Single substitutions in a nanobody modelled against CheW

A helical methionine, beside strands rich in valine and isoleucine, marked the site studied on the target, the purine-binding chemotaxis protein CheW from Spirochaetota. The binder was a nanobody of 119 residues. No binding was measured, and every structure and outcome here was computed.

Target sequence: MAEDSQFQLVTFRLGEELYGVNIMDVKEIVKLQTIRAIPNAPYYMVGILNLRSEIIPIIDLHRRFHIGTENGDVELDELESGFIILNIQGTKIGIIIDKVSRVVTVNQSDVQEPPQMMGGIGSEYISGVVREEDSYLIILNTQKLFESKELQKIIEIQ

Starting nanobody: QVQLVESGGGLVQAGGTLKLSCAASGSIADAKGLAWYRQAPGKQRELVASIIGESFELYADSVKGRFTISKDNAENTLYLRMNSLKPEDTAVYYCKAMIARGGKLYEYWGQGTQVTVSS

Structure prediction before any mutation:
């Protein structure tokens, strides 16, 4: 009962909102570094990262979900920003994050269903929310962030 | 099952240095997270420093610049080097490991080691 009722999230900022992904889906977190742009990539794909001889597509969720949209890209901080490398349906995908916060343990009973829209993100990309003091921790549905066709397109560009 | 044993605590003067070790009975190379926590008398246990995944380090604001977390995968040991120690660093320090096995995440805690910083 207890182990089925708890899970752990790596939490981070995208804009002013706090997000989390299941730590079981995280392969690695790396500091912000130069990535290579790829011609004709989807608009939310900023390029590729070569990490220890592995080519990893890097995705900007601000673009994908239109977070902080009015004046272009969100400003990144070399000391606090980075890439979280996720395993999504067997594929390694890196996401840009504004600031990694911490790992938290969440009780499943504290998880609430998201409203239809949260932070501009449709509910199909959110597996739940948890109340945090005066805000929410938005739990992303890592395995549904991209549909299989999107993943295939991202893989083929490489 | 993994057992964690902390060592290296003790009494030290303010401004001093200590190095804590946490020996694991099994591999920590593939741990999802490794961390040091501390608990002062009458307070809740708080995160001091962590390594997420292979190498990503996070520190509590109160220890940034003074403490350094590190690990040795070959020796299955997690370390915390504490410089410029202050009386408010006095606490029992605990080692934590989060290890994925068989699709489940398991948390392991050590028994703690006392650090006392005198003025």
């Amino acid at each position: 009962m207890a182990e089925d009722s708890q899970f752990q999230l790596v939490t981070f900022r995208l804009g002013e909102e706090l997000y989390g992904v299941n730590i079981m889906d995280v392969k690695e977190i790396v500091k912000l570094q130069t990535i290579r742009a790829i011609p004709n990539a989807p608009y939310y794909m900023v390029g590729i990262l070569n990490l220890r001889s592995e080519i990893i597509p890097i995705i900007d969720l601000h673009r994908r979900f239109h977070i902080g949209t009015e004046n272009g890209d969100v400003e990144l901080d070399e000391l606090e920003s980075g890439f979280i490398i996720l395993n999504i349906q067997g594929t390694k995908i890196g996401i840009i994050i504004d600031k990694v916060s911490r790992v938290v343990t969440v009780n499943q009973s504290d998880v609430q269903e998201p409203p239809q829209m949260m932070g501009g993100i449709g509910s199909e990309y959110i597996s739940g929310v948890v109340r945090e003091e005066d805000s929410y921790l938005i739990i992303l549905n890592t395995q549904k962030l991209f549909e299989s066709k999107e993943l295939q397109k991202i893989i083929e560009i490489q | 099952q993994v057992q964690l044993v902390e060592s290296g605590g003790g009494l030290v003067q303010a401004g001093g240095t200590l190095k804590l070790s946490c020996a694991a009975s099994g591999s920590i190379a593939d741990a999802k997270g490794l961390a040091w926590y501390r608990q002062a008398p009458g307070k809740q246990r708080e995160l001091v420093a962590s390594i997420i995944g292979e190498s990503f380090e996070l520190y509590a604001d109160s220890v940034k610049g003074r403490f350094t977390i590190s690990k040795d995968n070959a020796e299955n040991t997690l370390y915390l080097r504490m410089n410029s120690l202050k009386p408010e660093d006095t606490a029992v320090y605990y080692c934590k490991a989060m290890i994925a096995r068989g699709g489940k995440l398991y948390e392991y805690w050590g028994q703690g080691t006392q650090v006392t910083v005198s003025s």

Numbering ran sequentially along each chain, without an antibody scheme, and residues belong to the nanobody unless assigned to the target. Each substitution was made in, and compared with, the best design so far, called the template.

Step 1 made S55N in CDR2, where serine had grazed target E28. The predicted verdict was destabilizing for binding. No reliable pose emerged, and so faint an original contact did not explain the loss.

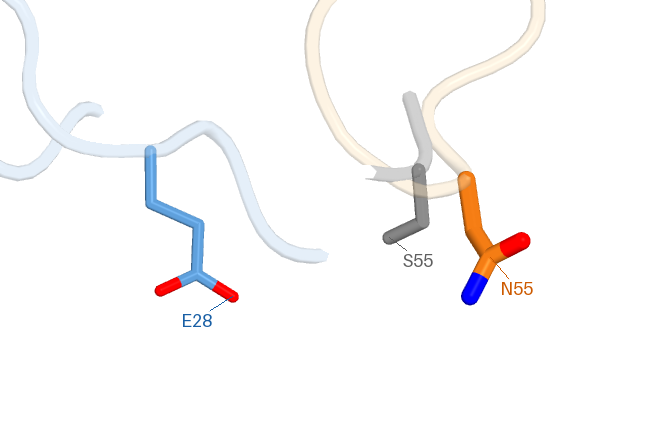
S55N near target E28, with the old side chain gray, the new one orange and target residues blue. The close-ups each come from a single predicted structure, whose polar contacts are dashed; some don't hold up in repeat predictions, and the text doesn't count them.

Step 2, L105R, replaced a CDR3 leucine that rested against target Q8 and M24. It was predicted to weaken binding greatly. The variant could not be placed with confidence, plausibly because a charged group suited the nonpolar methionine poorly.

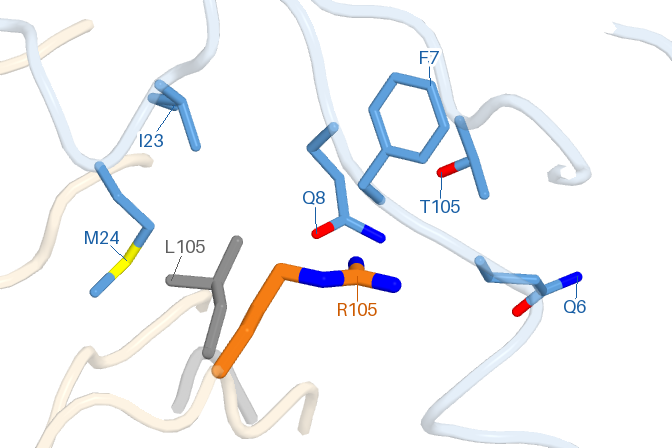
L105R, overlaid on the template pose, with target Q8, I23 and M24.

Step 3, F56V, changed a CDR2 phenylalanine lying against target I29 and V100. We read the prediction as a large loss for binding. No dependable pose remained, and valine was probably too short to cover these hydrophobic residues.

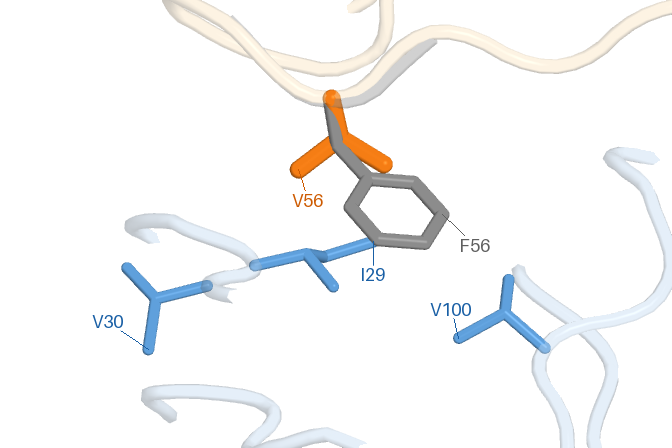
F56V, overlaid on the template pose, with target I29, V30 and V100.

Step 4, F56L, replaced the same ring on target I29 and V100. The computed verdict was strongly destabilizing. The pose was again uncertain, suggesting that hydrophobicity alone could not replace a broad, flat ring.

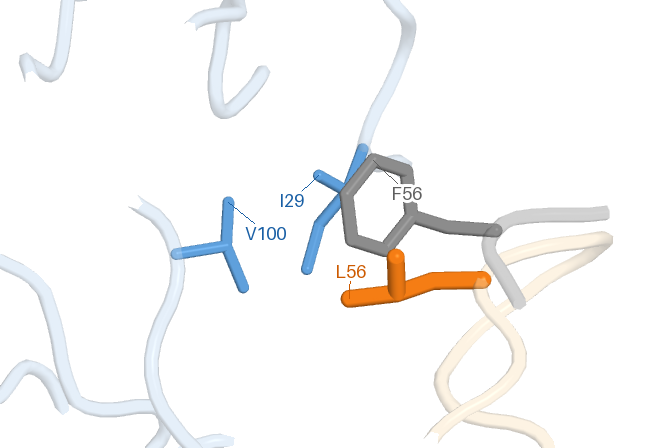
F56L with target I29 and V100.

Step 5 introduced M98Q in CDR3, where methionine had contacted target V103. Binding was predicted to weaken. The complex was not confidently modelled; glutamine has a similar length, but its polar amide was presumably a poorer partner for valine.

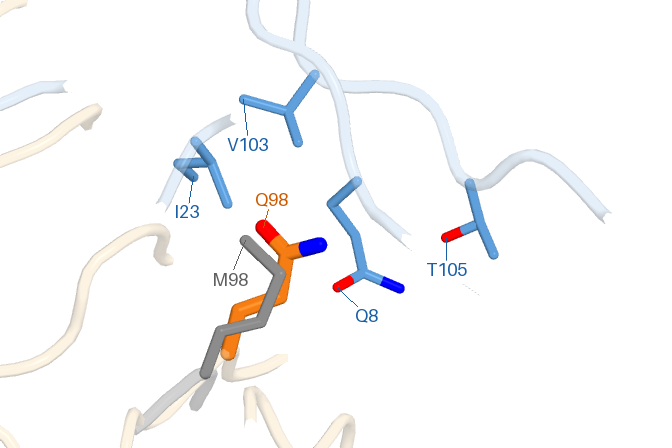
M98Q with target Q8, I23, V103 and T105.

Step 6, G53A, altered a CDR2 glycine with no consistent target contact. The prediction amounted to a gain for binding, and the variant became the template. Alanine settled against target E28 and I29. Its methyl group probably filled a small gap and may also have stiffened the loop.

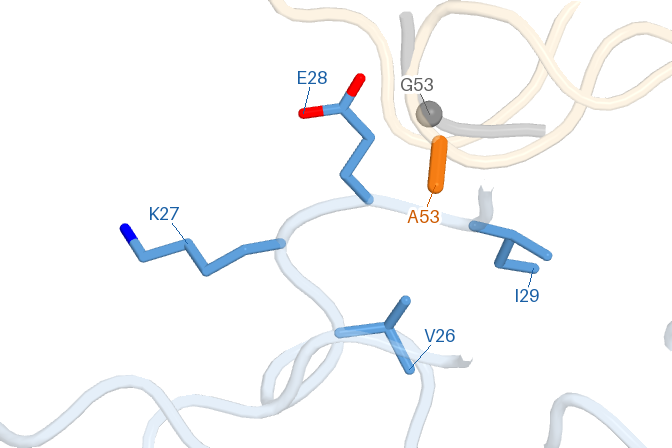
G53A with target V26, K27, E28 and I29.

Step 7, I52W, enlarged a CDR2 residue seated on target I29 and V103. It was modelled as destabilizing for binding. Tryptophan kept target V103 but exchanged target I29 for I23, while nanobody S55 gained a hydrogen bond to the target I29 backbone. That bond apparently did not make up for the altered packing.

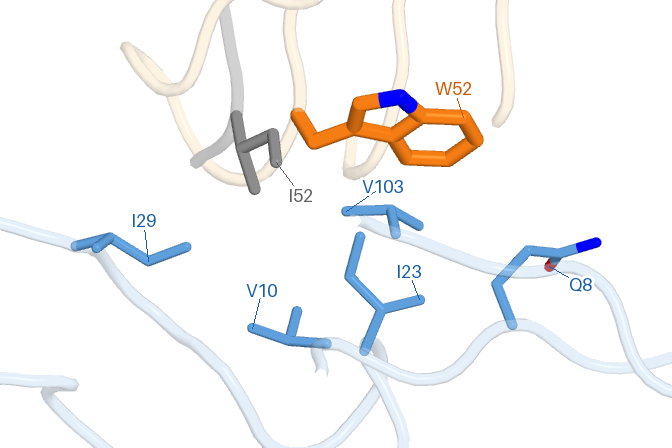
I52W with target I23, I29 and V103.

Step 8, S55T, replaced a serine that now brushed target E28 and I29. It was predicted to leave binding about unchanged and was not retained. Threonine hydrogen-bonded to the target I29 backbone, perhaps gaining only as much as it lost in bonds to water.

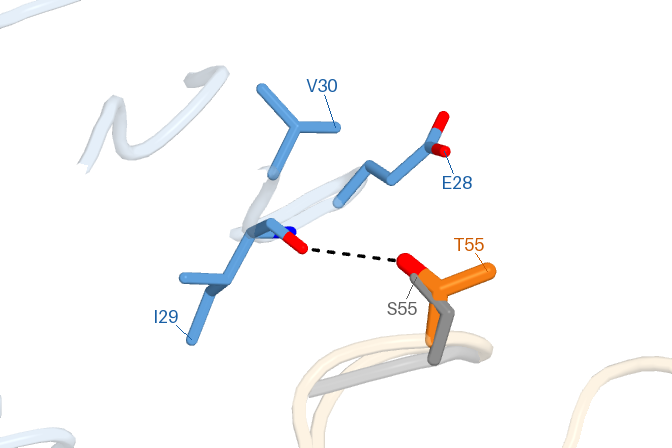
S55T with target E28, I29 and V30.

Step 9, I52D, returned to the isoleucine against target I29 and V103. The computed result was a large loss for binding. No credible pose was found, as might follow from burying a carboxylate between nonpolar side chains.

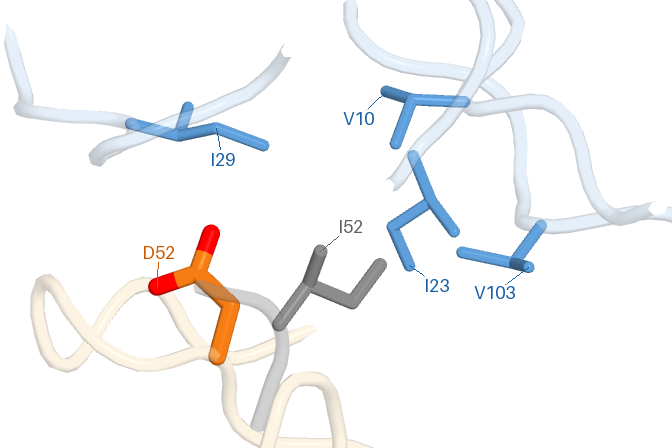
I52D, overlaid on the template pose, with target I29 and V103.

Step 10, E54I, changed a CDR2 glutamate that had initially met target E28 but had no stable contact in the current template. The predicted verdict was stabilizing, and the substitution was carried forward. Isoleucine only skimmed target K27, so packing explained little. Removing a negative charge near target E28 may have helped.

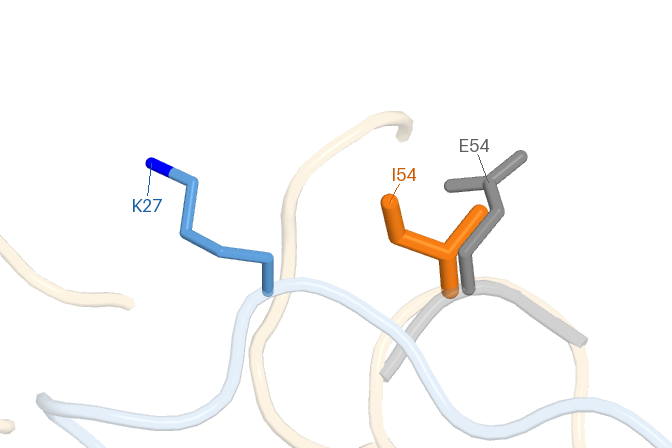
E54I with target K27.

Step 11, K104E, reversed the charge of a CDR3 lysine in marginal contact with target M24. Binding was predicted to stay much the same, and the template was kept. Glutamate made equally light contact, suggesting a solvent-facing position where charge mattered little.

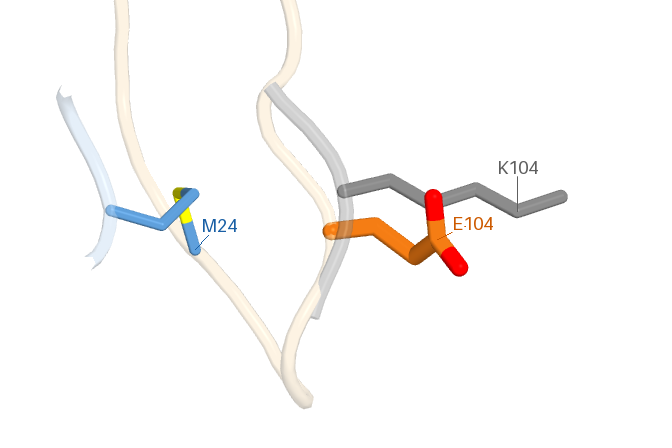
K104E with target M24.

Step 12, F56N, removed a ring that by then spanned target I29, V30, K31 and V100. We read the prediction as a loss for binding. Asparagine retained only target I29, probably being too small and polar to cover the patch.

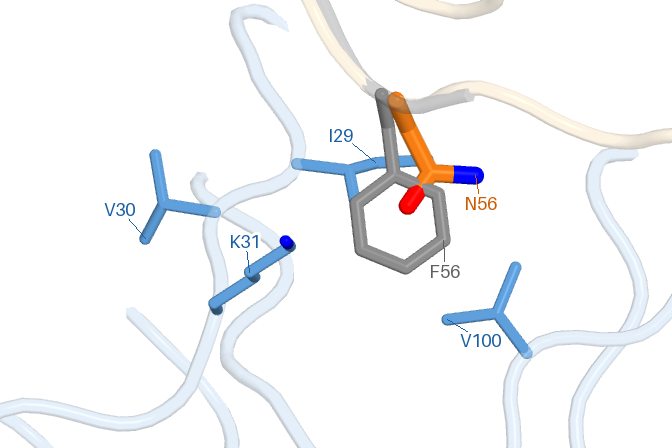
F56N with target I29, V30, K31 and V100.

Step 13 made A100Y in CDR3, where alanine had sat against target M24. The modelled effect was strongly destabilizing. Tyrosine still reached that methionine, but nanobody K32 in CDR1 lost its own contact with it, suggesting that the ring crowded a closely fitted group of side chains.

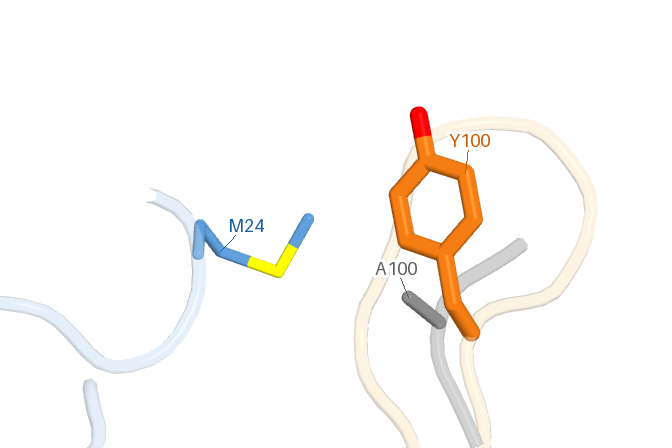
A100Y with target M24.

Step 14, G33Y, replaced a CDR1 glycine that had no persistent contact with the target. It was predicted to strengthen binding and entered the template. Tyrosine lay against target V103, and nanobody M98 gained a contact with target Q8. The ring likely occupied space that glycine had left empty.

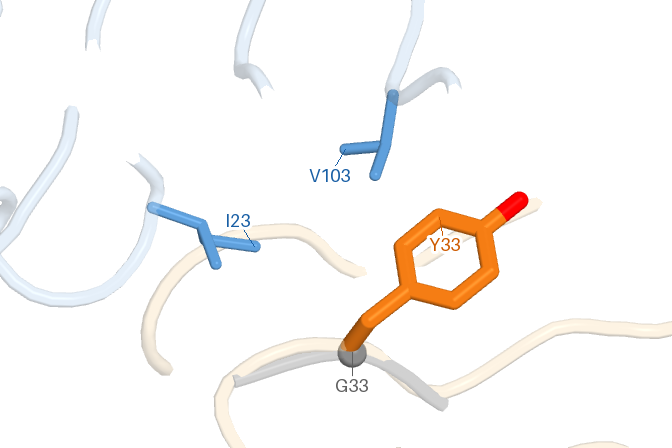
G33Y with target I23 and V103.

Step 15, F56I, exchanged the phenylalanine now covering target I29, V30 and V100. The prediction amounted to a loss for binding. Isoleucine held target I29 and V30 but missed V100, and nanobody K32 lost its contact with target M24. New contacts, from I52 to target R102 and a hydrogen bond from S55 to the target I29 backbone, apparently could not compensate.

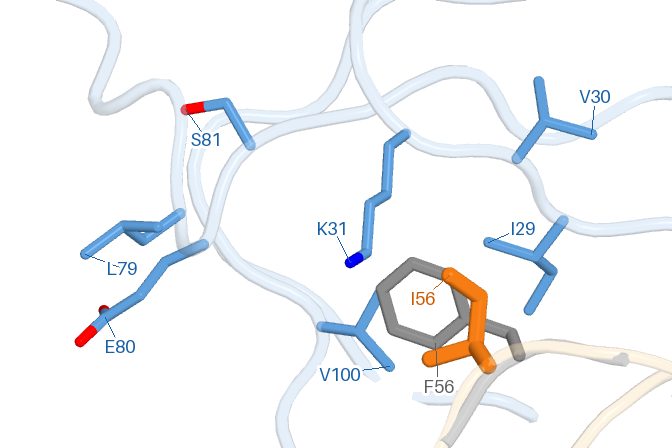
F56I with target I29, V30 and V100.

Step 16, A53S, added a hydroxyl to the alanine nestled against target E28 and I29. The computed verdict was neutral, and alanine stayed. Serine made only glancing contacts with target V26, K27 and E28, so having a small side chain may have mattered more than its exact packing.

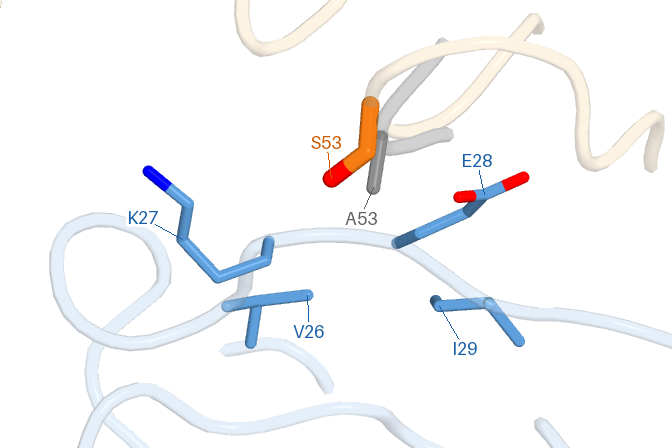
A53S with target V26, K27, E28 and I29.

Step 17, F56Y, added a hydroxyl to the ring over target I29, V30 and V100. It was predicted to leave binding essentially unchanged and was not adopted. Tyrosine kept target I29 and V100, lost V30, and hydrogen-bonded to the target E80 backbone. The preserved aromatic ring probably accounted for the tolerance.

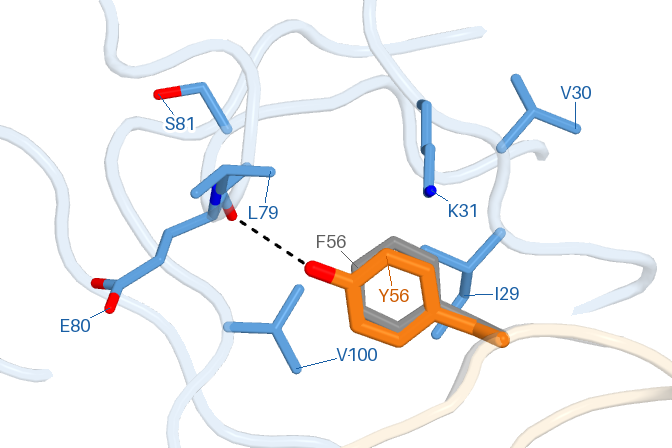
F56Y with target I29, V30, E80 and V100.

The best design was G33Y+G53A+E54I, which had a confidently modelled interface and was predicted to bind far better than the starting nanobody.

Final nanobody: QVQLVESGGGLVQAGGTLKLSCAASGSIADAKYLAWYRQAPGKQRELVASIIAISFELYADSVKGRFTISKDNAENTLYLRMNSLKPEDTAVYYCKAMIARGGKLYEYWGQGTQVTVSS

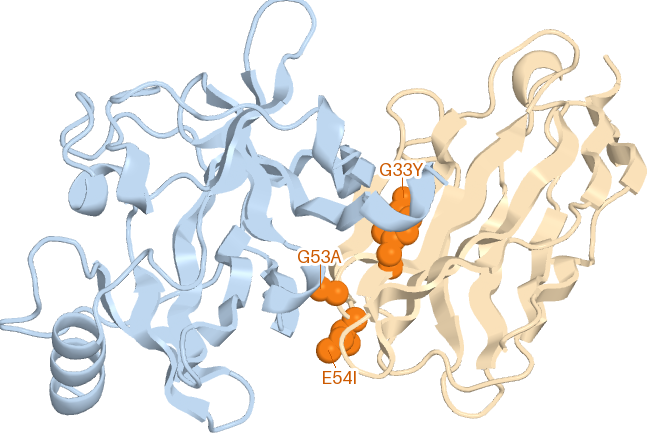
The final complex, with the target pale blue, the nanobody pale orange and the side chains of G33Y+G53A+E54I as orange spheres.

Overall, the predictions favored closely fitted nonpolar side chains over the target's strands. Position 56 called for an aromatic ring, phenylalanine or tyrosine, on target I29 and V100. Isoleucine at 52 bridged target I29 and V103, tyrosine at 33 added cover on target V103, and methionine was preferred to glutamine at 98. Near target E28, the models favored alanine or serine at 53 and isoleucine over glutamate at 54.

At the helix, target M24 was surrounded by a small A100, a nonpolar L105 and K32, which also contacted target I23 and hydrogen-bonded to the target V26 backbone but was never varied. The predictions disfavored aspartate at 52, arginine at 105, bulky rings at 52 or 100, asparagine at 55 and every nonaromatic residue tried at 56. Extra hydrogen bonds to the target backbone brought no net benefit, and all the predicted gains came at positions that lacked a steady contact when they were changed.